# Mutating a nanobody against a membrane lipoprotein

The target was a membrane lipoprotein, possibly a single domain of it: MQANDFVKKHILEHLIGLGLEHHTAIACADKGVEFYNRQVANARDPFKEACDYAGNIAMQRNAKFKYKSPTSKRQARQKRPQEAFKF

The starting binder was a nanobody, numbered sequentially along its chain: QVQLVESGGGLVRTGGSLRLSCAASGSTLIGSPVKWYRQAPGLQREWIATILLEGGTNYASSVEGRFTGSRENEETVYLYLNNLEPEDTAVYYCEVINLDTLRAYWGQGTQVTVSS

A model of the two together, with the target as the first chain:
């Protein structure tokens, strides 16, 4: 639960930061969390991939929305959603 | 309840500048991204800028290079409007999003009118 909330908040901030309406951003971030939780071990950049998945859904729902991928994050333990991933 | 008050709007001539502010009462803006929108009469609200948690900013292409957002303190952010054009005439709003509760709060807006 805490790990999902953490991932959701970061996807949500990214989408909101690019101008997406906040209700739509919440819905897309939920889809991004679902994607994040289904990723295989050793995904190269699991947060970026989940964010891009959410962003692509956002572009499908809003043709005016211009999605940009986040820059690669410096890794602390980003590939594990357990309590060990922290900011 | 968080209340937001936009201020700093007014009447300016083409090429002029204004500084808008978004001030929170009853809460802090720490931990919340702050978005700026504008709405011209008869048009849909247009996103123009976001001030991120880490101090970064994103802008819509229509205002990039002319508008600058910044955080002043824990309760206030600014939007600097430079090289204003008549097409910038609108009511300007800030929106604060609490990333923990997922609630969004809006101000009442401040009118910007740019004359030729």
């Amino acid at each position: 639960m805490q790990a999902n909330d953490f991932v959701k908040k970061h996807i949500l901030e990214h989408l909101i930061g690019l101008g997406l309406e906040h209700h739509t951003a919440i819905a897309c971030a939920d889809k991004g969390v679902e994607f994040y939780n289904r990723q295989v071990a050793n995904a190269r950049d699991p947060f970026k991939e989940a964010c891009d998945y959410a962003g692509n859904i956002a572009m499908q729902r809003n043709a005016k929305f211009k999605y940009k991928s986040p820059t690669s994050k410096r890794q602390a333990r980003q590939k594990r959603p357990q309590e060990a991933f922290k900011f | 309840q968080v209340q937001l008050v936009e201020s700093g709007g007014g009447l300016v001539r083409t090429g002029g500048s204004l500084r808008l502010s978004c001030a929170a009462s009853g809460s802090t803006l720490i931990g919340s991204p702050v978005k700026w929108y504008r709405q011209a009469p008869g048009l849909q609200r247009e996103w123009i800028a976001t001030i991120l948690l880490e101090g970064g900013t994103n802008y819509a292409s229509s205002v990039e290079g002319r508008f600058t957002g910044s955080r002043e303190n824990e309760e206030t952010v600014y939007l600097y409007l430079n090289n204003l054009e008549p097409e910038d005439t609108a009511v300007y709003y800030c929106e604060v999003i609490n990333l923990d509760t997922l609630r969004a709060y809006w101000g009442q807006g401040t009118q910007v009118t740019v004359s030729s």

All structures and binding outcomes described here came from computation, not from experiment.

## Step 1: position 102

The first mutation was L to A at position 102, in the binder's CDR3, where leucine rested against target I26. It seemed to diminish predicted affinity and was not kept. Alanine still reached I26, but the binder shifted on the target, perhaps because a methyl group filled too little of the space.

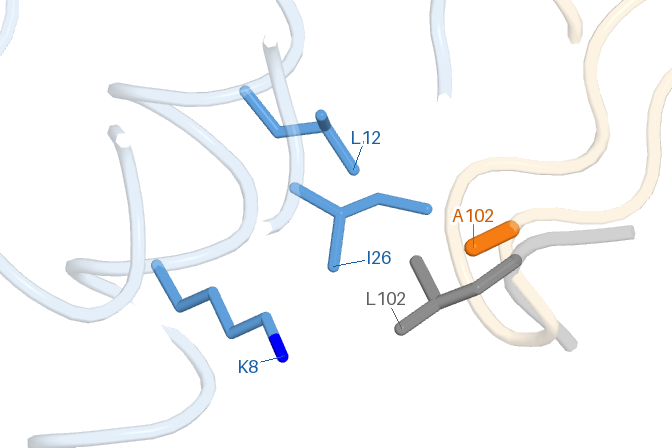
L to A at position 102 near target K8, L12 and I26, with the old side chain gray, the new one orange and target residues blue. These views use one predicted model apiece and draw its polar contacts as dashes; the discussion ignores those that don't recur across predictions.

## Step 2: positions 53 and 97

This step paired L to V at position 53 (CDR2) with I to V at position 97 (CDR3). Binder L53 lay against target E13 and hydrogen-bonded to it through its backbone, while I97 touched target I16. With both mutations, the running best was predicted to be outperformed, and the variant replaced it. The valines preserved those contacts, and binder P33 now met E13. Shorter side chains may have allowed closer seating, though neither mutation could be credited alone.

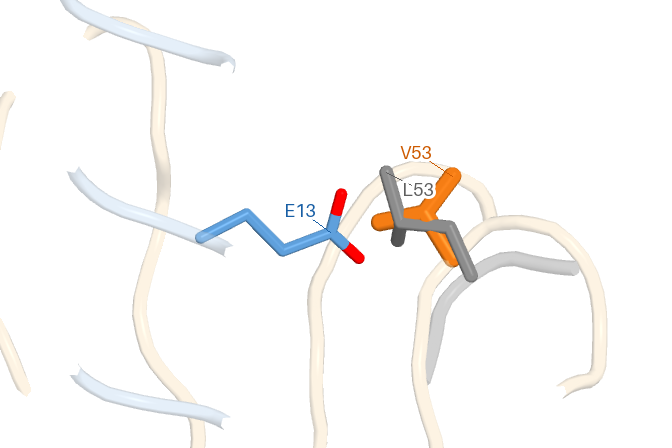
L to V at position 53, beside target E13.

## Step 3: positions 28 and 102

T to S at position 28 (CDR1) accompanied L to F at position 102. Binder T28 had no stable contact, and L102 touched target I26. The mutant was classed as roughly neutral for predicted affinity and was set aside. S28 stayed out of the interface, whereas F102 reached target D5, K8, K9, L12 and I26 and formed a backbone hydrogen bond to H22. Binder K35 lost touch with target G19, which may have offset the ring's wider coverage.

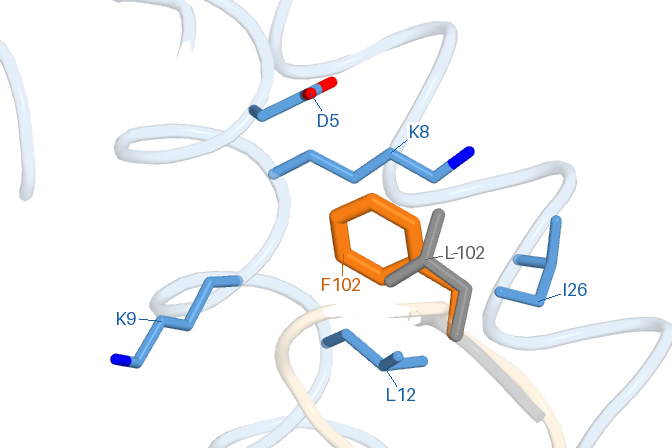
L to F at position 102 near target D5, K8, K9, L12 and I26, with the old binder laid onto the new pose.

## Step 4: positions 50 and 102

T to Y at position 50 (CDR2) was combined with L to Y at position 102. Binder T50 sat against target G17 and hydrogen-bonded to its backbone, and L102 touched I26. The computed verdict was that binding worsened greatly, and the pair was dropped. The variant could not be placed reliably on the target. A ring may have been too bulky so near the backbone of G17, but either tyrosine could have been responsible.

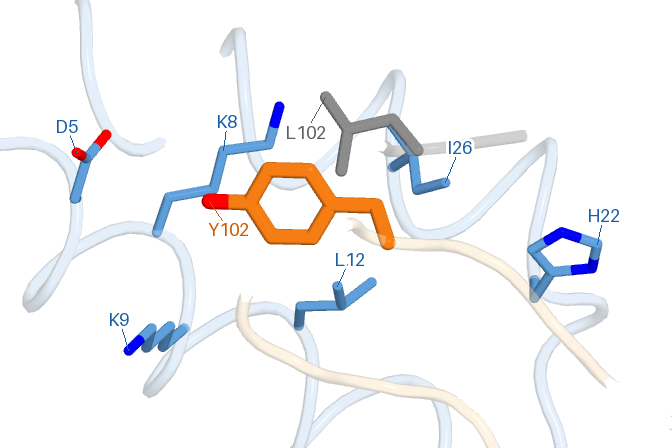
L to Y at position 102, with target D5, K8, K9, L12, H22 and I26.

## Step 5: position 35

The mutation was K to Y at position 35, in CDR1. This binder lysine hydrogen-bonded to the backbone of target I16 and L20 and touched I16 and G19. Binding was expected to decrease sharply relative to the running best, which was retained. The binder adopted another pose, with Y35 against the target's Y53. Lysine's flexible chain and amine probably suited the backbone carbonyls where the target helix ends, as a rigid ring could not.

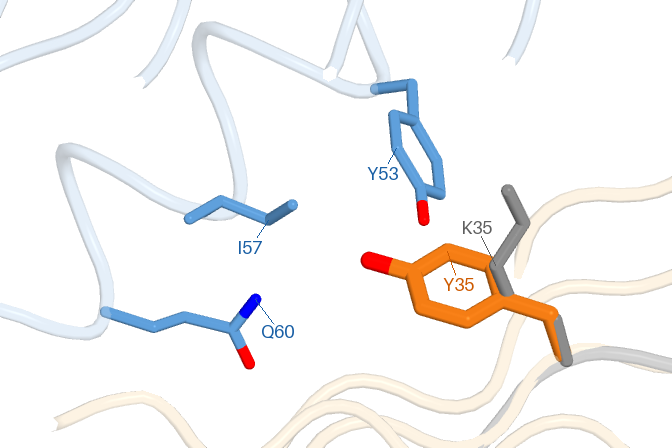
K to Y at position 35 near target Y53, I57 and Q60, with the old binder laid onto the new pose.

## Step 6: positions 33 and 58

P to A at position 33 (CDR1) came with N to T at position 58 (CDR2). Binder P33 touched target E13 and I16, while N58 lay against G17 and hydrogen-bonded to its backbone. The pair seemed to diminish predicted affinity severely and was discarded. T58 kept asparagine's contacts, but A33 only grazed I16. Binder T50 lost its hydrogen bond to G17, although V97 gained contact with target H22. Thinner packing at position 33 was a plausible, though unisolated, cause.

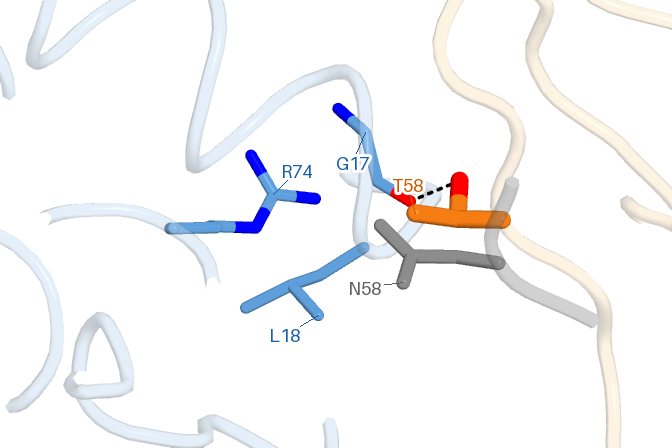
N to T at position 58, with target G17, L18 and R74.

## Step 7: position 103

R to N at position 103 altered a binder CDR3 residue with no lasting target contact. The running best was predicted to be about matched, and it stayed in place. N103 merely brushed target H22, suggesting that this side chain lay at the margin of the interface.

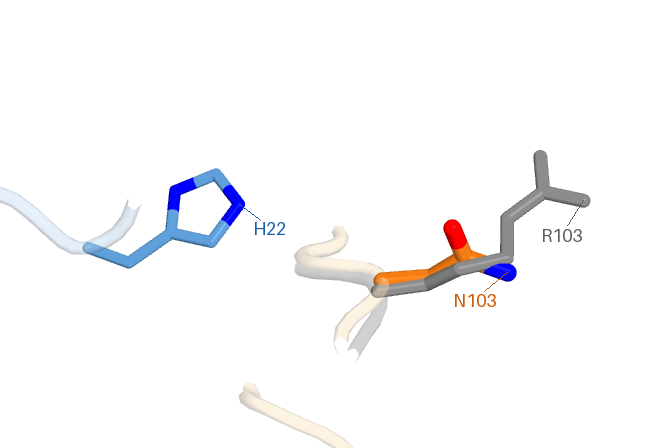
R to N at position 103, near target H22.

## Step 8: positions 103 and 104

R to S at position 103 was joined by A to L at position 104, also in CDR3. Binder R103 had no stable contact, and A104 touched target H22. The mutant was computed to be strongly affinity-reducing and was rejected. S103 stayed clear of the target, while L104 and now V97 both met H22. These contacts did not explain the loss, though leucine may have fitted poorly beside the histidine.

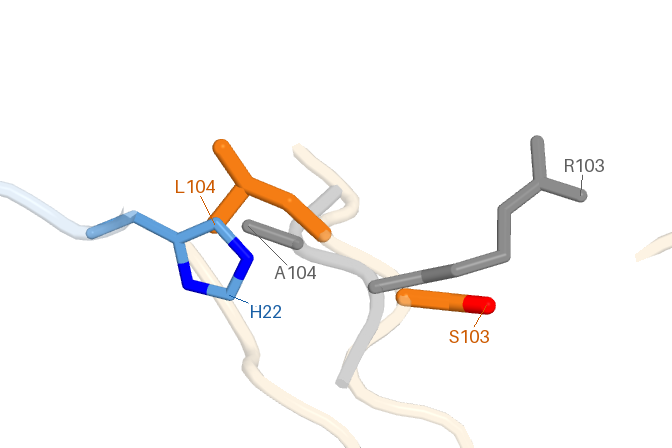
A to L at position 104 and R to S at position 103, near target H22.

## Step 9: position 33

P to T at position 33 replaced the binder proline lying against target E13 and I16. The computed verdict was worsened binding, so proline remained. Threonine touched the same residues, but its hydroxyl may have been costly to bury against the hydrocarbon of I16.

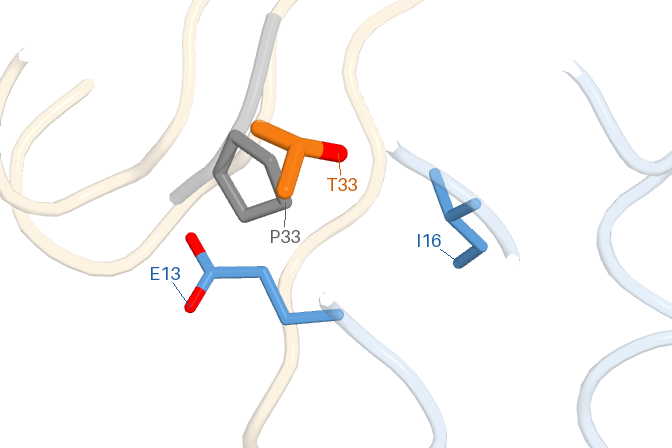
P to T at position 33, beside target E13 and I16.

## Step 10: position 33

The next mutation was P to D at position 33, again at the binder's contact with target E13 and I16. Binding was expected to fall far below that of the running best, and the variant was abandoned. No dependable pose emerged. A carboxylate here would probably have been repelled by E13 and poorly solvated beside I16.

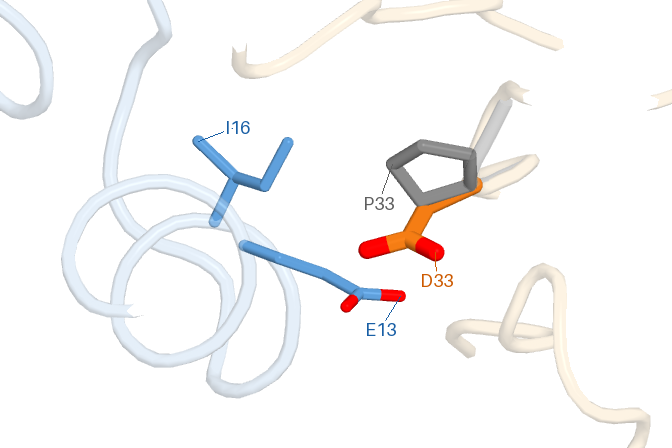
P to D at position 33 near target E13 and I16, with the variant laid onto the earlier design's pose.

## Step 11: position 102

L to G at position 102 removed the binder side chain resting on target I26. It seemed to diminish predicted affinity greatly and was not adopted. G102 made only faint contact with H22 and I26. As with alanine, lost hydrophobic bulk was the likely cause, perhaps compounded by a more flexible loop.

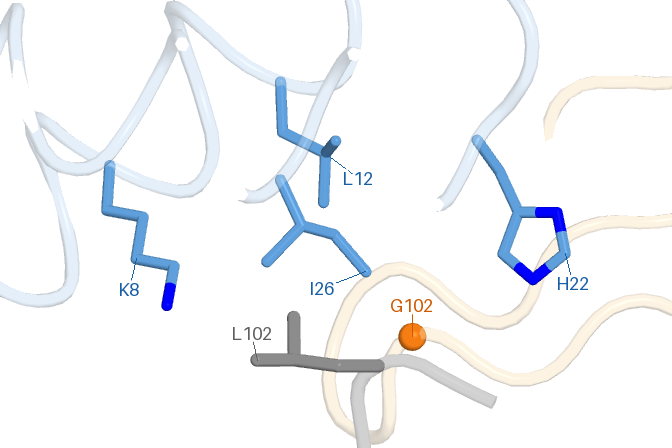
L to G at position 102, with target K8, L12, H22 and I26.

## Step 12: positions 52 and 102

L to F at position 52 (CDR2) was paired with L to P at position 102. These binder leucines touched target E13 and I26, respectively. The running best was predicted to remain much the better binder and was kept. F52 met E13 and G17, and P102 still reached I26, but binder K35 lost its packing with G19, as did N58 with G17. The phenyl ring may have displaced its neighbours, or proline may have distorted CDR3.

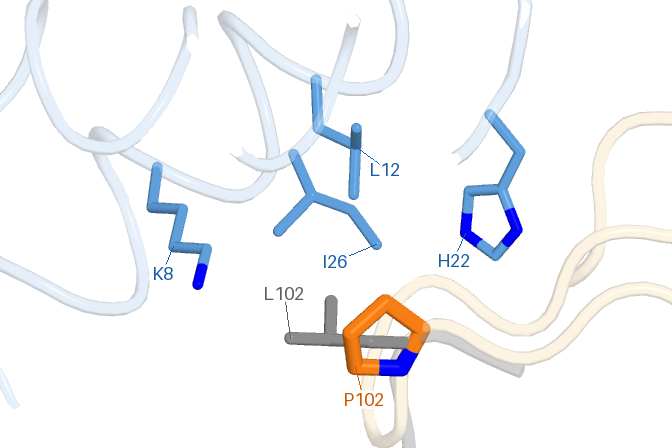
L to P at position 102, with target K8, L12, H22 and I26.

## Step 13: position 33

The mutation was P to V at position 33, where the binder met target E13 and I16. It was classed as enhancing predicted affinity, and the variant became the running best. V33 touched the same residues. Valine resembles threonine in shape but has a methyl in place of the hydroxyl, so the site appeared to prefer a nonpolar side chain, with valine perhaps filling it better than proline or alanine.

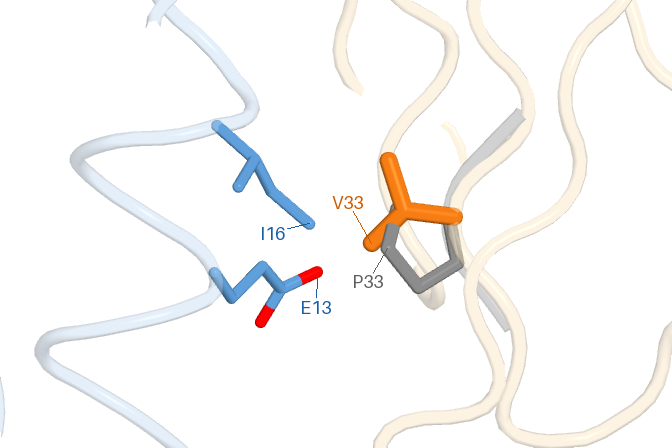
P to V at position 33, beside target E13 and I16.

## Step 14: positions 102 and 104

L to F at position 102 was combined with A to N at position 104. Binder L102 touched target I26, and A104 touched H22. The computed verdict was improved binding, and both mutations were carried forward. F102 spread across target D5, K8, K9, L12 and I26, with a backbone hydrogen bond to H22, while N104 lay against H22. The ring probably benefited from the aliphatic stems of the lysines as well as from L12 and I26. However, it had brought no net gain in step 3, so N104 or the presence of V33 may also have mattered.

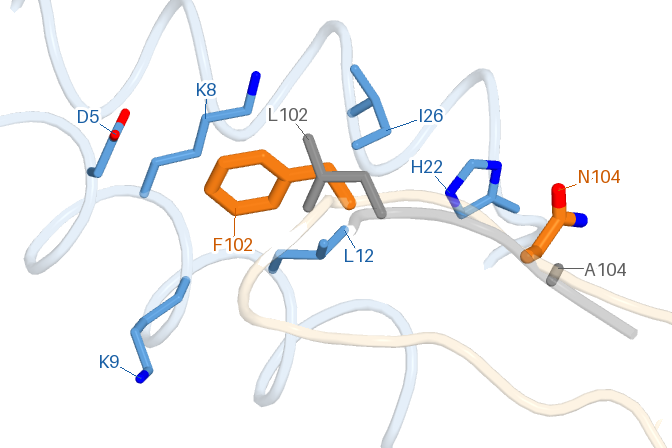
L to F at position 102 and A to N at position 104, with target D5, K8, K9, L12, H22 and I26.

## Step 15: position 58

N to Q at position 58 lengthened the binder side chain that touched target G17 and hydrogen-bonded to its backbone. Binding was expected to stay about level with the running best, so asparagine was retained. Q58 only skimmed G17 and L18 and lacked the hydrogen bond, which suggested that this bond was dispensable.

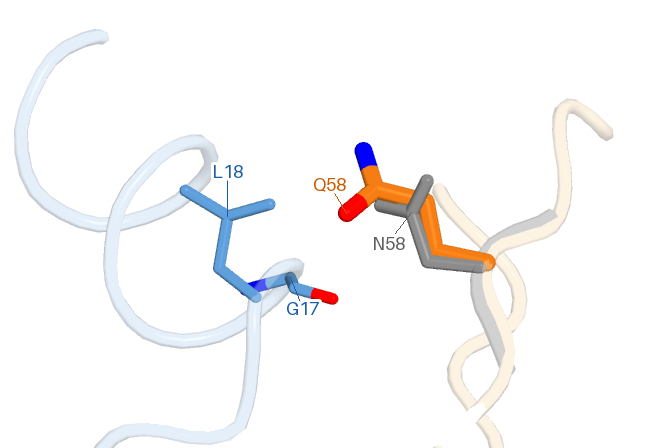
N to Q at position 58, near target G17 and L18.

## Step 16: positions 33 and 104

V to A at position 33 accompanied N to A at position 104. Binder V33 contacted target E13 and I16, and N104 contacted H22. The pair seemed to diminish predicted affinity and was not kept. A104 still met H22, but A33 scarcely reached its partners. Binder K35 lost its hydrogen bond to I16, T50 switched its backbone partner from G17 to I16, and V97 left H22. Underfilling at position 33 may have unsettled the interface, though the mutations were not separated.

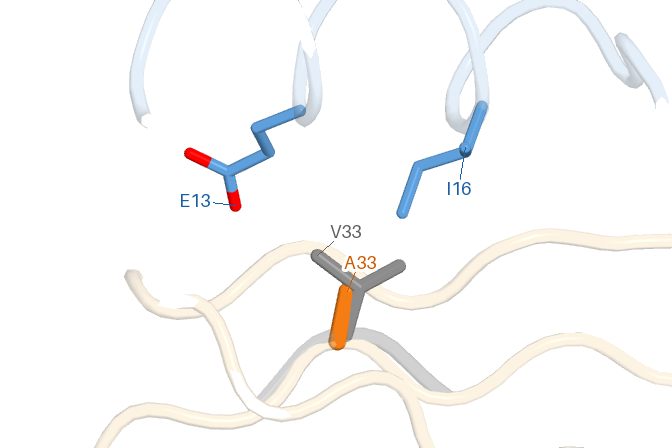
V to A at position 33, beside target E13 and I16.

## Step 17: positions 35 and 103

K to L at position 35 came with R to L at position 103. Binder K35 hydrogen-bonded to the backbone of target I16 and L20 and touched I16 and G19, while R103 by now grazed H22. The running best was predicted to be the better binder and was retained. L35 kept only the packing with I16, and L103 remained marginal. Binder T50 again switched its hydrogen bond from G17 to I16, and N104 gained one to H22. Loss of the lysine amine was the likelier cause, consistent with step 5.

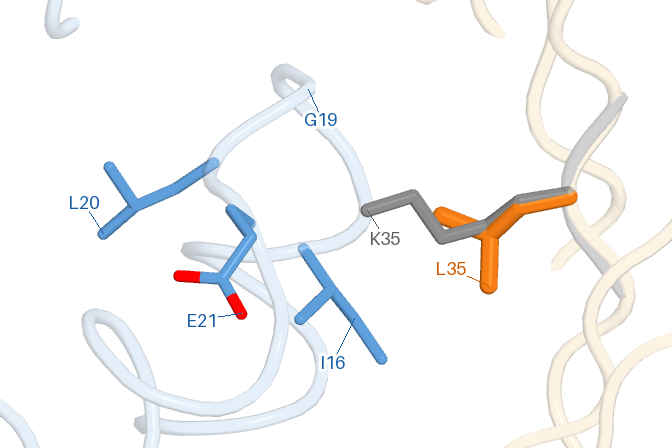
K to L at position 35, with target I16, G19, L20 and E21.

## What the predictions favored

The best design overall came from step 14 and carried V33, V53, V97, F102 and N104. Its interface was modelled with confidence, and it was predicted to bind far better than the starting nanobody.

Its sequence was: QVQLVESGGGLVRTGGSLRLSCAASGSTLIGSVVKWYRQAPGLQREWIATILVEGGTNYASSVEGRFTGSRENEETVYLYLNNLEPEDTAVYYCEVVNLDTFRNYWGQGTQVTVSS

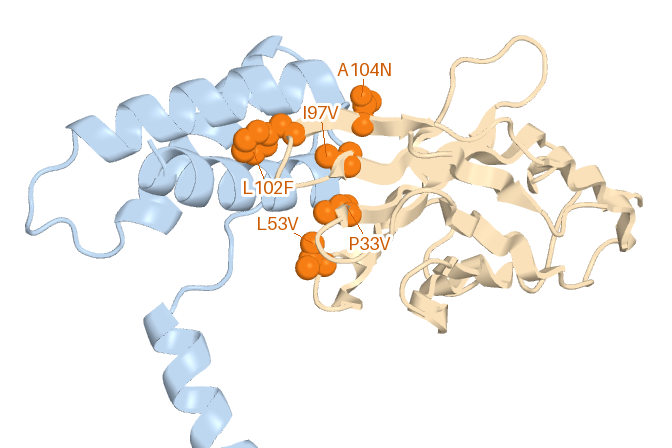
The final complex, with the target pale blue, the binder pale orange and side chains differing from the start as orange spheres.

Along the target helix bearing E13 and I16, the predictions favored compact, nonpolar binder side chains: valine at position 33 and, as a pair, at positions 53 and 97. Where that helix ends, they favored K35 for its hydrogen bonds to the backbone of I16 and L20. T50 also bonded to the target backbone, and no variant replaced it successfully.

In CDR3, position 102 appeared to need a large hydrophobic residue against target I26, with phenylalanine, alongside N104 at H22, the preferred combination. Binder W47 against target L18 and G19, L99 against K9, L12 and E13, and the salt bridge from D100 to K9 persisted but were never tested. Position 58 tolerated glutamine, and position 103 asparagine.

The predictions disfavored polar or acidic residues at position 33, replacement of K35, and alanine or glycine at position 102. Alanine at position 33, aromatic rings at 50 or 52, tyrosine or proline at 102 and leucine at 104 appeared only in unfavorable pairs, so the case against each was less certain.